Designing an antibody against a bacterial imine deaminase

This site on the bacterial reactive intermediate/imine deaminase poses a mixed chemical problem. It consists mostly of loops, where leucines, prolines and phenylalanines lie among charged side chains and polar backbone groups. A binder has to cover the oily parts without leaving buried polar atoms unpaired.

Target sequence: MTTIEHLNSGKILPSTLPFSEAVKVGDTIYLSGQIGNIPGLLTLREGGIAAETGQMMENIRTSLEAHGCTMADLVKCTVFLRDMAEWASFNEVYQTYFEKGRYPARSALGSSGLAFDARVEMECIAVSPPR

Starting antibody Fv, heavy and light variable domains: VH: EVQLVQSGAEVKKPGSSVKVSCKASGGTFRMSLISWVRQAPGQGLEWMGVILPFFGYIDYAQKFQGRVTITADESTSTAYMELSSLRSEDTAVYYCARWVGFRASSYRFYWGQGTLVTVSS VL: NFMLTQPHSVSESPGKTVTISCTRSSGSISLREVQWYQQRPGSAPTTVIYRVDKRPSGVPDRFSGSIDSSSNSASLTISGLKTEDEADYYCQSDDDDGFNMVFGGGTKLTVL

Folding the sequences together gives this model.
């Protein structure tokens, strides 16, 4: 029997927005795309792609932990960049959040623009550990 | 340059409704956070509500819940605030205010010129 | 919700320095952004300080902002006062649960 749970921590953005922070289907968690906003604000972290990536990764961590997962539970990340020229700088920050040899599957692509003129957005899929 | 131009002054009877418009130019309207704030004569600023059109997010101050409706029309870059069941205490200048720029270097907060609404019998 | 408390009025002579306080009643003021608005009679407010201590372009550098976490307050400081600085000043911050603005009661600055 497959259960579907709509999950909203309220820690990054208000829970009243017309999308869930995450949707859990059985043991699989589908996270909405996250950007590098300061939690609770629409203000993006200053400091270019490196700062926005760091904040985005922390927002993802916060969302995962609110729903009983960790960064190690990520199995797929899809990265959207406003400018592919910023790929290397994005990647230097991104890789620090994972153990070498245990990176999630990843797609990365350029876009014509992102919400709030963000430099980066990432959506993730996690698998909840069995208990 | 970002500009907010509001509709003209109105005189209303108690029990009626008023709808104030706020036309934005410059910047990306859909991704603007637009607040409505009023100021009664000789009084301070009072927040009424907010809309963020991109997410379809709307919230209202508890005091105005049930009487205020905030909407946006992205095709005309115009926000609207409608206040119903007007009372003499609703006589005020009504402002729209827009936050533009989600980075420190471009972060700007702009005010419309204000719309005087007078409620009298 | 919380309140922001400002003095009702302050006065000071031209050339001097004035500081207007804004005290938050609950929750930490340092966890949220603080704006300051200037409003002259008959005019819409204009932003003089945003994000605690930043000035929009065109605002003189004699306007400055700060936060004091120990008193849970923000301050607007105007040095080298000019008669044109005579106005009402409002602080504003956001609530903890959304994008809702909370305004201070306003401070009338008189330059004598």
């Amino acid at each position: 029997m497959t259960t579907i749970e709509h999950l909203n921590s309220g820690k990054i953005l208000p829970s009243t927005l017309p999308f869930s922070e995450a949707v859990k289907v059985g043991d699989t968690i589908y996270l909405s795309g996250q950007i590098g906003n300061i939690p609770g604000l629409l203000t993006l972290r200053e400091g270019g792609i490196a700062a926005e990536t760091g904040q985005m990764m922390e927002n993802i961590r916060t969302s995962l932990e609110a729903h009983g997962c960790t960064m190690a539970d990520l199995v797929k990340c899809t990265v959207f960049l406003r400018d592919m020229a910023e790929w290397a700088s994005f990647n230097e920050v991104y890789q620090t959040y994972f153990e070498k040899g245990r990176y999630p599957a990843r797609s990365a692509l350029g876009s014509s623009g992102l919400a709030f003129d963000a430099r980066v957005e990432m959506e993730c899929i996690a698998v909840s550990p069995p208990r | 340059e970002v500009q907010l131009v509001q509709s003209g002054a109105e005189v209303k009877k108690p029990g009626s409704s008023v709808k104030v418009s706020c036309k934005a130019s410059g910047g990306t309207f859909r991704m603007s956070l637009i607040s409505w704030v009023r100021q009664a004569p000789g009084q301070g600023l009072e927040w009424m509500g907010v809309i963020l059109p991109f997410f379809g997010y709307i919230d209202y101050a508890q005091k105005f819940q049930g009487r205020v409706t905030i909407t946006a029309d992205e095709s005309t870059s115009t926000a609207y605030m409608e206040l119903s069941s007007l009372r003499s205490e609703d006589t005020a200048v009504y402002y729209c205010a827009r936050w533009v720029g989600f980075r420190a270097s471009s972060y700007r907060f702009y005010w419309g010129q204000g719309t005087l609404v007078t409620v009298s019998s | 919700n919380f309140m922001l408390t400002q003095p009702h009025s302050v006065s000071e002579s031209p050339g001097k320095t004035v500081t207007i306080s804004c005290t938050r009643s609950s929750g930490s003021i340092s966890l949220r952004e603080v704006q300051w608005y200037q409003q002259r009679p008959g005019s819409a407010p204009t932003t003089v300080i945003y994000r605690v201590d930043k000035r929009p372009s065109g605002v003189p550098d004699r306007f400055s902002g700060s936060i004091d976490s120990s008193s849970n307050s923000a301050s607007l400081t105007i040095s080298g006062l000019k008669t044109e600085d005579e106005a009402d000043y409002y602080c504003q911050s956001d609530d903890d649960d959304g994008f809702n603005m909370v305004f201070g009661g306003g401070t009338k600055l008189t330059v004598l």

All structures and outcomes described here are computed predictions, untested by experiment. Numbering is sequential along each chain and follows no antibody scheme. Binder residues are marked heavy or light, and each mutant is compared with the reference, the best design up to that point.

Problem: Heavy F102, in CDR-H3, rests against target L42, L44 and F116 and shares a backbone hydrogen bond with L44. Light E33, in CDR-L1, contacts target L41 and hydrogen-bonds to T43. What does heavy F102S + light E33F do?

Solution: Predicted binding is reduced. The mutant cannot be placed reliably on the target, so its contacts are unknown. Losing either the aromatic ring or the hydrogen-bonding carboxylate could be responsible.

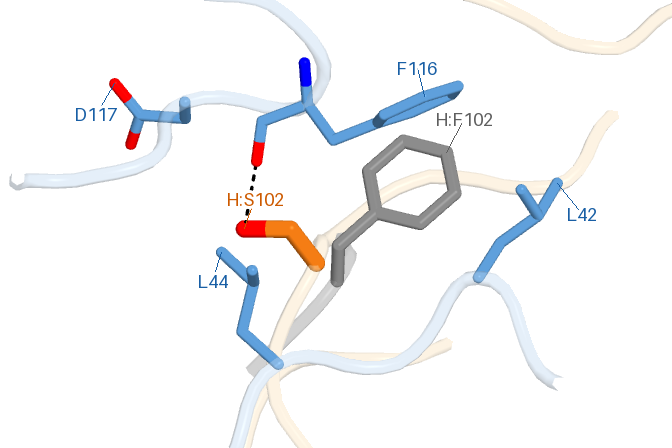
Heavy F102S, with the old side chain gray, the new one orange, and target L42, L44, F116 and D117 blue. These views use one predicted model apiece and draw its polar contacts as dashes; the description keeps to bonds found in a majority of the models.

Problem: Heavy M31, in CDR-H1, lies against target A115, while light G98, in CDR-L3, only grazes target P14. How does heavy M31Q + light G98P fare?

Solution: The calculation favors this mutant, which becomes the reference. The glutamine hydrogen-bonds to the backbone of target L114, and the proline meets target P14 and L42. Proline adds nonpolar surface and may stiffen its loop, though either substitution could supply the gain.

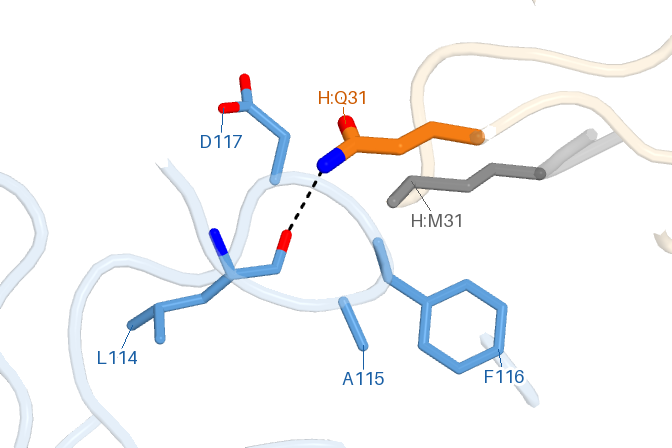
Heavy M31Q beside target L114, A115, F116 and D117.

Problem: With heavy Q31 bonded to the target L114 backbone and light P98 against target P14 and L42, what follows from heavy Q31L + light P98I?

Solution: The pair is disfavored by the calculation. Leucine only skims target L114, F116 and D117, and isoleucine finds no lasting contact. Hydrophobic character alone seems a poor replacement for the earlier fit.

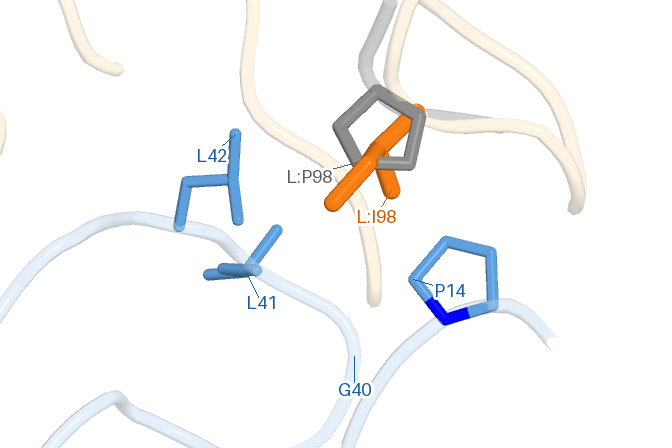
Light P98I with target P14, G40, L41 and L42.

Problem: Heavy W99, in CDR-H3, leans on target L42, and light D97, in CDR-L3, brushes target P14 and T16. What is the effect of heavy W99R + light D97N?

Solution: Predicted binding is greatly improved, and both substitutions join the reference. Arginine keeps the contact with target L42 and adds hydrogen bonds to its backbone and to T43, while asparagine settles against target P14. Elsewhere, heavy F55 gains target A115 and light R51 leaves target T43. Arginine plausibly suits this loop by combining a nonpolar stem with hydrogen-bond donors, but its share of the gain is not isolated.

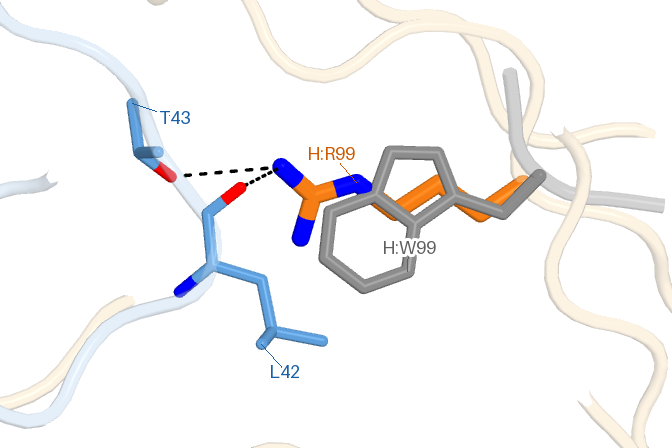
Heavy W99R next to target L42 and T43.

Problem: Heavy S105, in CDR-H3, touches target E46, and light P98 now spans target P14, G40, L41 and L42. How does heavy S105D + light P98G compare?

Solution: This mutant has reduced predicted binding. Aspartate brings a negative charge close to target E46, and glycine retains just a faint touch on target G40. Heavy F55, Y57 and R99 also lose interactions. Charge repulsion and the missing proline ring are both plausible costs.

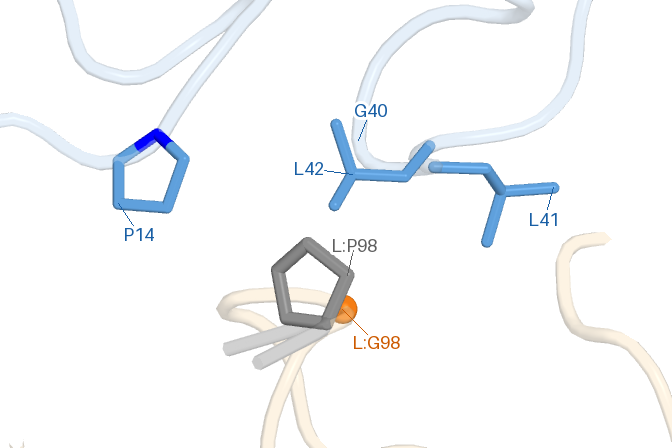
Light P98G near target P14, G40, L41 and L42.

Problem: Heavy L52, in CDR-H2, sits against target F116, and light R32, in CDR-L1, hydrogen-bonds to the backbone of target G40. What happens with heavy L52I + light R32L?

Solution: The calculation strongly disfavors it. Isoleucine scarcely reaches target F116, the new leucine holds no stable contact, and heavy F55 loses target A115. A leucine side chain cannot donate a hydrogen bond, and isoleucine's different branching may also matter.

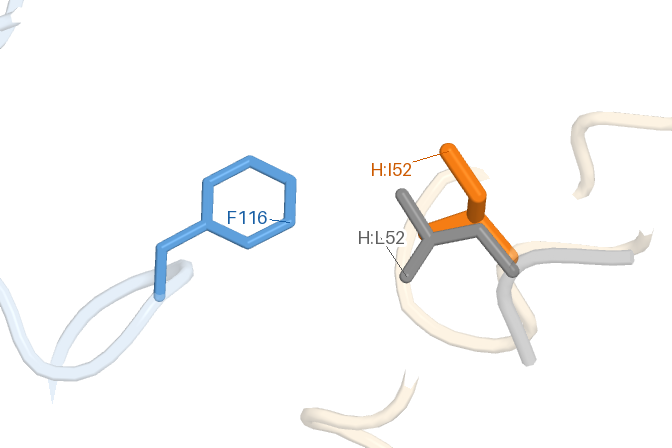
Heavy L52I beside target F116.

Problem: Light L31, in CDR-L1, has marginal contact with target L41, next to the bond from light R32 to target G40. What does light L31V + light R32Y give?

Solution: Predicted binding is sharply reduced. No trustworthy arrangement of the complex emerges, so contacts cannot explain the result. Loss of the arginine's hydrogen bond is one possibility.

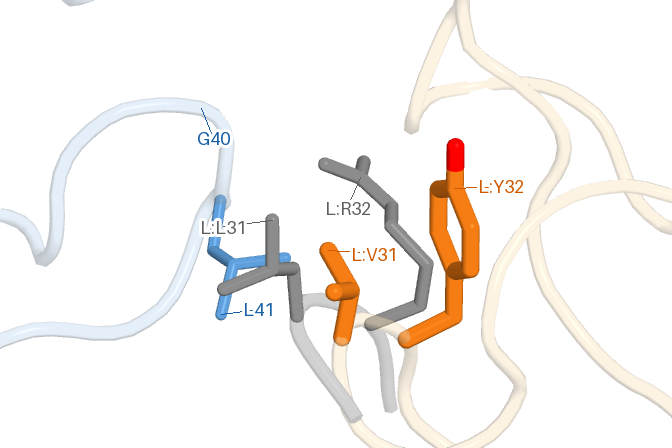
Light L31V + light R32Y with target G40 and L41.

Problem: Light F99, in CDR-L3, covers target P14, L17 and L42, while light R32 reaches the target G40 backbone. How does light R32Y + light F99L perform?

Solution: It is strongly disfavored by the calculation. Tyrosine makes no persistent contact, leucine keeps only target L42, and light P98 loses target L41. New backbone hydrogen bonds from heavy A104 and S105 to target E46 apparently cannot offset these light-chain losses.

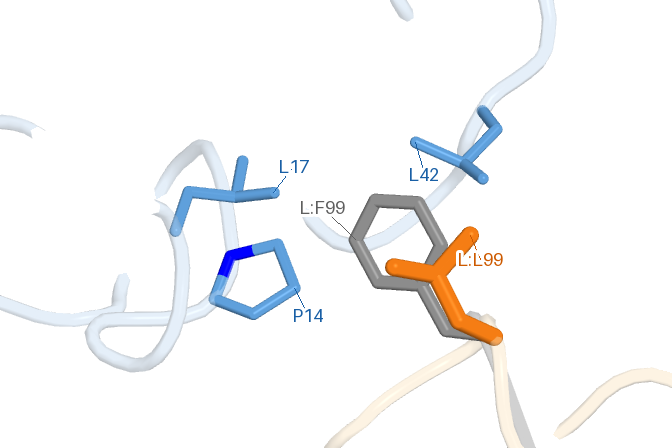
Light F99L among target P14, L17 and L42.

Problem: Heavy Y57, in CDR-H2, lies along target T16 and L17 and hydrogen-bonds to T16. Light F99 contacts target P14, L17 and L42. What comes of heavy Y57F + light F99L?

Solution: Predicted binding is greatly reduced. The new phenylalanine touches target T16, L17 and P18 but lacks the hydrogen bond, and leucine holds target P14 and L42 without L17. These conservative changes suggest that the tyrosine hydroxyl, the light-chain ring or both are important.

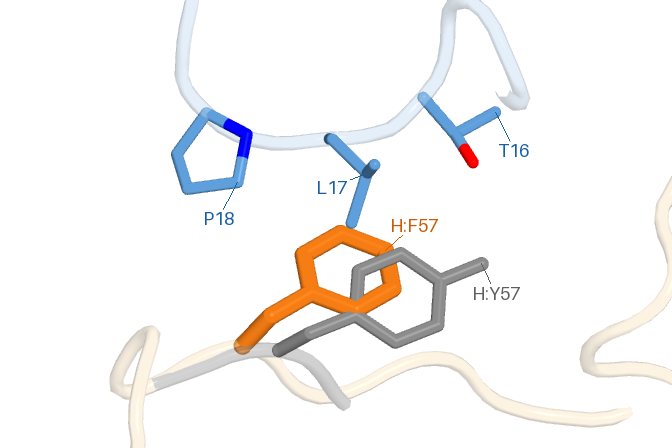
Heavy Y57F alongside target T16, L17 and P18.

Problem: Heavy F55, in CDR-H2, bridges target L17, F19, A115 and F116, and heavy Y57 engages target T16 and L17. What about heavy F55M + heavy Y57L?

Solution: The calculation disfavors the mutant. Methionine keeps target F19 and F116, and leucine keeps only target L17. Heavy F54 gains target F116 and heavy A104 gains target E46, yet the original rings probably cover this patch more fully.

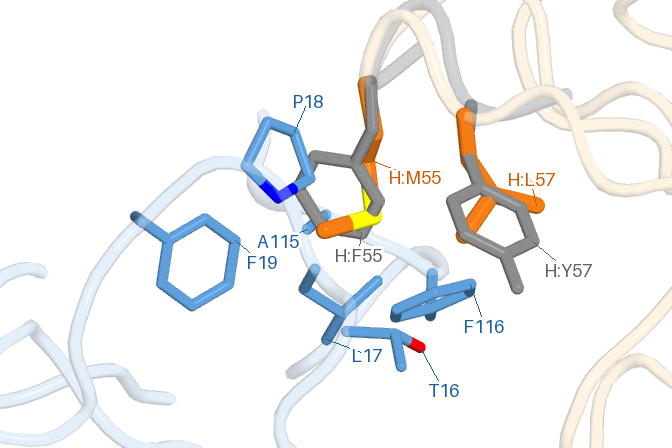
Heavy F55M + heavy Y57L with target T16, L17, P18, F19, A115 and F116.

Problem: Heavy F102 contacts target L42, F116 and the L44 backbone. Its neighbor, heavy R103, lies on target L44, forms salt bridges with E52 and D117 and bonds to the D117 backbone, although the positive target R82 and R119 are close. How does heavy F102D + heavy R103Y fare?

Solution: A large reduction in predicted binding follows. Aspartate hardly meets target D117, while tyrosine covers target L42, L44 and F116. Heavy Y57 and R99 lose their hydrogen bonds to target T16 and L42, respectively, though light R51 gains a salt bridge to target E46. The relocated ring seems unable to make up for the lost polar network.

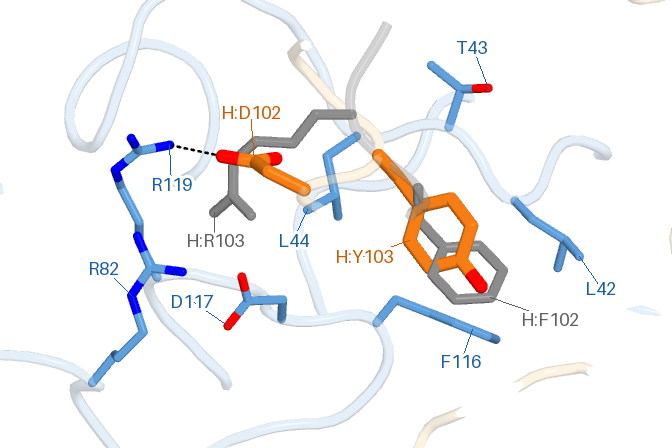
Heavy F102D + heavy R103Y amid target L42, L44, R82, F116, D117 and R119.

Problem: Heavy Y107, in CDR-H3, grazes target T43, and light E33 bonds to that threonine while touching target L41. What does heavy Y107N + light E33D change?

Solution: The calculation weighs heavily against it. Both new side chains hydrogen-bond to target T43, but heavy R99 loses its own bond there and its packing against target L42. The shorter acid misses target L41, and heavy Y57 loses its bond to target T16. Although heavy R103 and A104 gain contacts, the new partners for the threonine may displace a better arrangement.

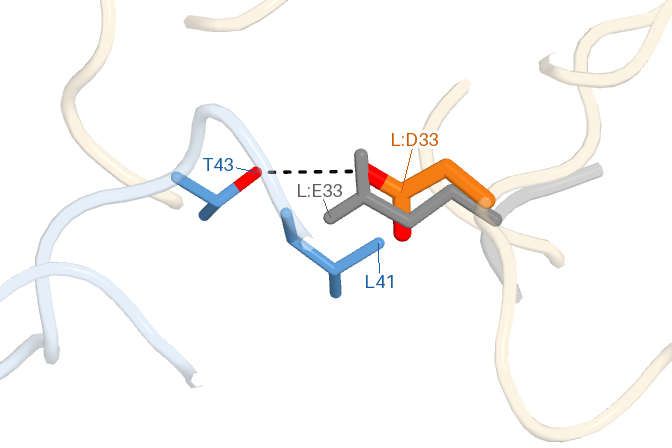
Light E33D near target L41 and T43.

Problem: Heavy F102 supplies a ring against target L42 and F116, and heavy R103 pairs with target E52 and D117. What results from heavy F102E + heavy R103W?

Solution: Predicted binding is much reduced, and the modelled placement is too uncertain to assign contacts. Putting an acid by an oily patch and removing the salt-bridging arginine are both likely penalties.

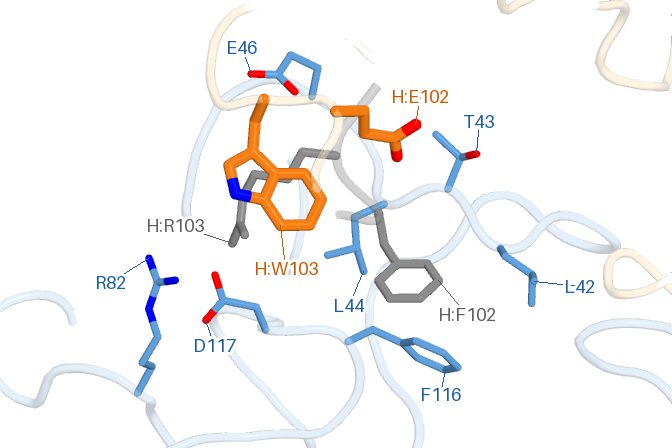
Heavy F102E + heavy R103W, overlaid on the reference pose, with target L42, L44, E46, R82, F116 and D117.

Problem: In the current reference, heavy Q31 only brushes target L114 and D117, whereas light R32 still bonds to target G40. How does heavy Q31H + light R32H compare?

Solution: This pair is strongly disfavored by the calculation. Heavy H31 skims target L114, F116 and D117, and light H32 has no consistent partner. Since the heavy-chain contact is already faint, the likelier cause is that histidine lacks arginine's reach.

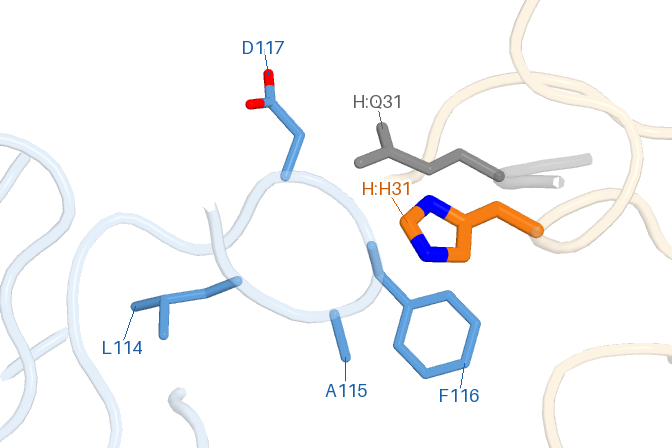
Heavy Q31H beside target L114, A115, F116 and D117.

Problem: Heavy F55 contacts target L17, F19, A115 and F116, and light P98 fits against target P14, G40, L41 and L42. What does heavy F55V + light P98Y do?

Solution: It greatly reduces predicted binding. Valine only just reaches target P18 and F116, while tyrosine gains target L13 and gives up L41. Heavy Y57 loses its bond to target T16 and its contact with L17. The smaller valine may undermine the CDR-H2 patch, outweighing new bonds from heavy A104 and S105 to target E46.

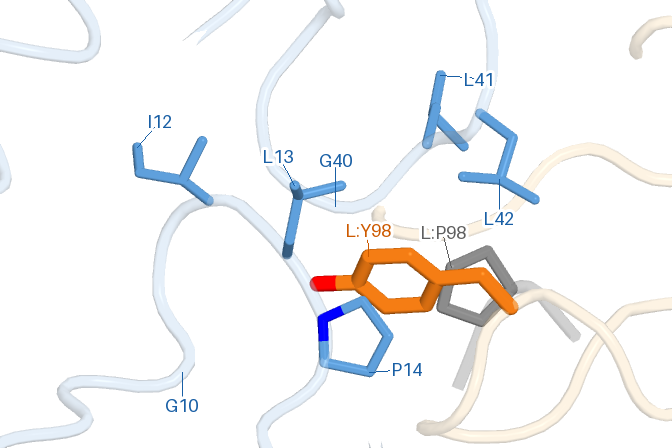
Light P98Y with target L13, P14, G40, L41 and L42.

Problem: Heavy Y57 bonds to target T16 and rests on L17, and light N97 touches target P14. What is the effect of heavy Y57N + light N97G?

Solution: Predicted binding is steeply reduced. Neither new residue stays in contact, and heavy F55 loses target A115, although heavy A104 gains target E46. Asparagine can form hydrogen bonds but is probably too short to stand in for tyrosine.

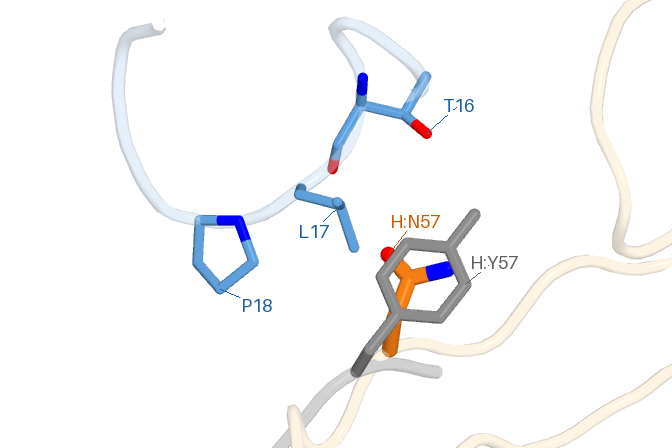
Heavy Y57N near target T16, L17 and P18.

The best design overall carries heavy M31Q + heavy W99R + light D97N + light G98P. The calculation strongly favors it over the start and models its interface with confidence.

Final sequence: VH: EVQLVQSGAEVKKPGSSVKVSCKASGGTFRQSLISWVRQAPGQGLEWMGVILPFFGYIDYAQKFQGRVTITADESTSTAYMELSSLRSEDTAVYYCARRVGFRASSYRFYWGQGTLVTVSS VL: NFMLTQPHSVSESPGKTVTISCTRSSGSISLREVQWYQQRPGSAPTTVIYRVDKRPSGVPDRFSGSIDSSSNSASLTISGLKTEDEADYYCQSDDDNPFNMVFGGGTKLTVL

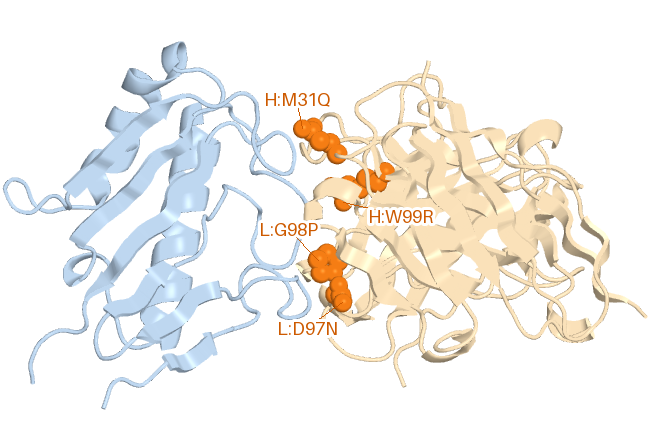
The whole final complex, with the target pale blue, the binder pale orange and side chains that differ from the start as orange spheres.

Because the substitutions come in pairs, the needs of single positions are inferred. The predictions favor broad nonpolar coverage: heavy L52, F54 and F55 around target A115 and F116, heavy F102 across target L42 and F116, and light P98 and F99 over target P14 and L42, with a neutral light N97 alongside. They also favor polar side chains long enough to reach their partners. These are arginine at heavy 99 for target L42 and T43, at heavy 103 for target E52 and D117, and at light 32 for target G40, together with tyrosine at heavy 57 for target T16 and glutamate at light 33 for target T43. Heavy Q31 appears peripheral.

The predictions disfavor mutants that shrink the aromatic side chains of this final interface, shorten its hydrogen-bonding residues, replace light P98, or put an acid beside target E46 or the oily L42 and F116 patch.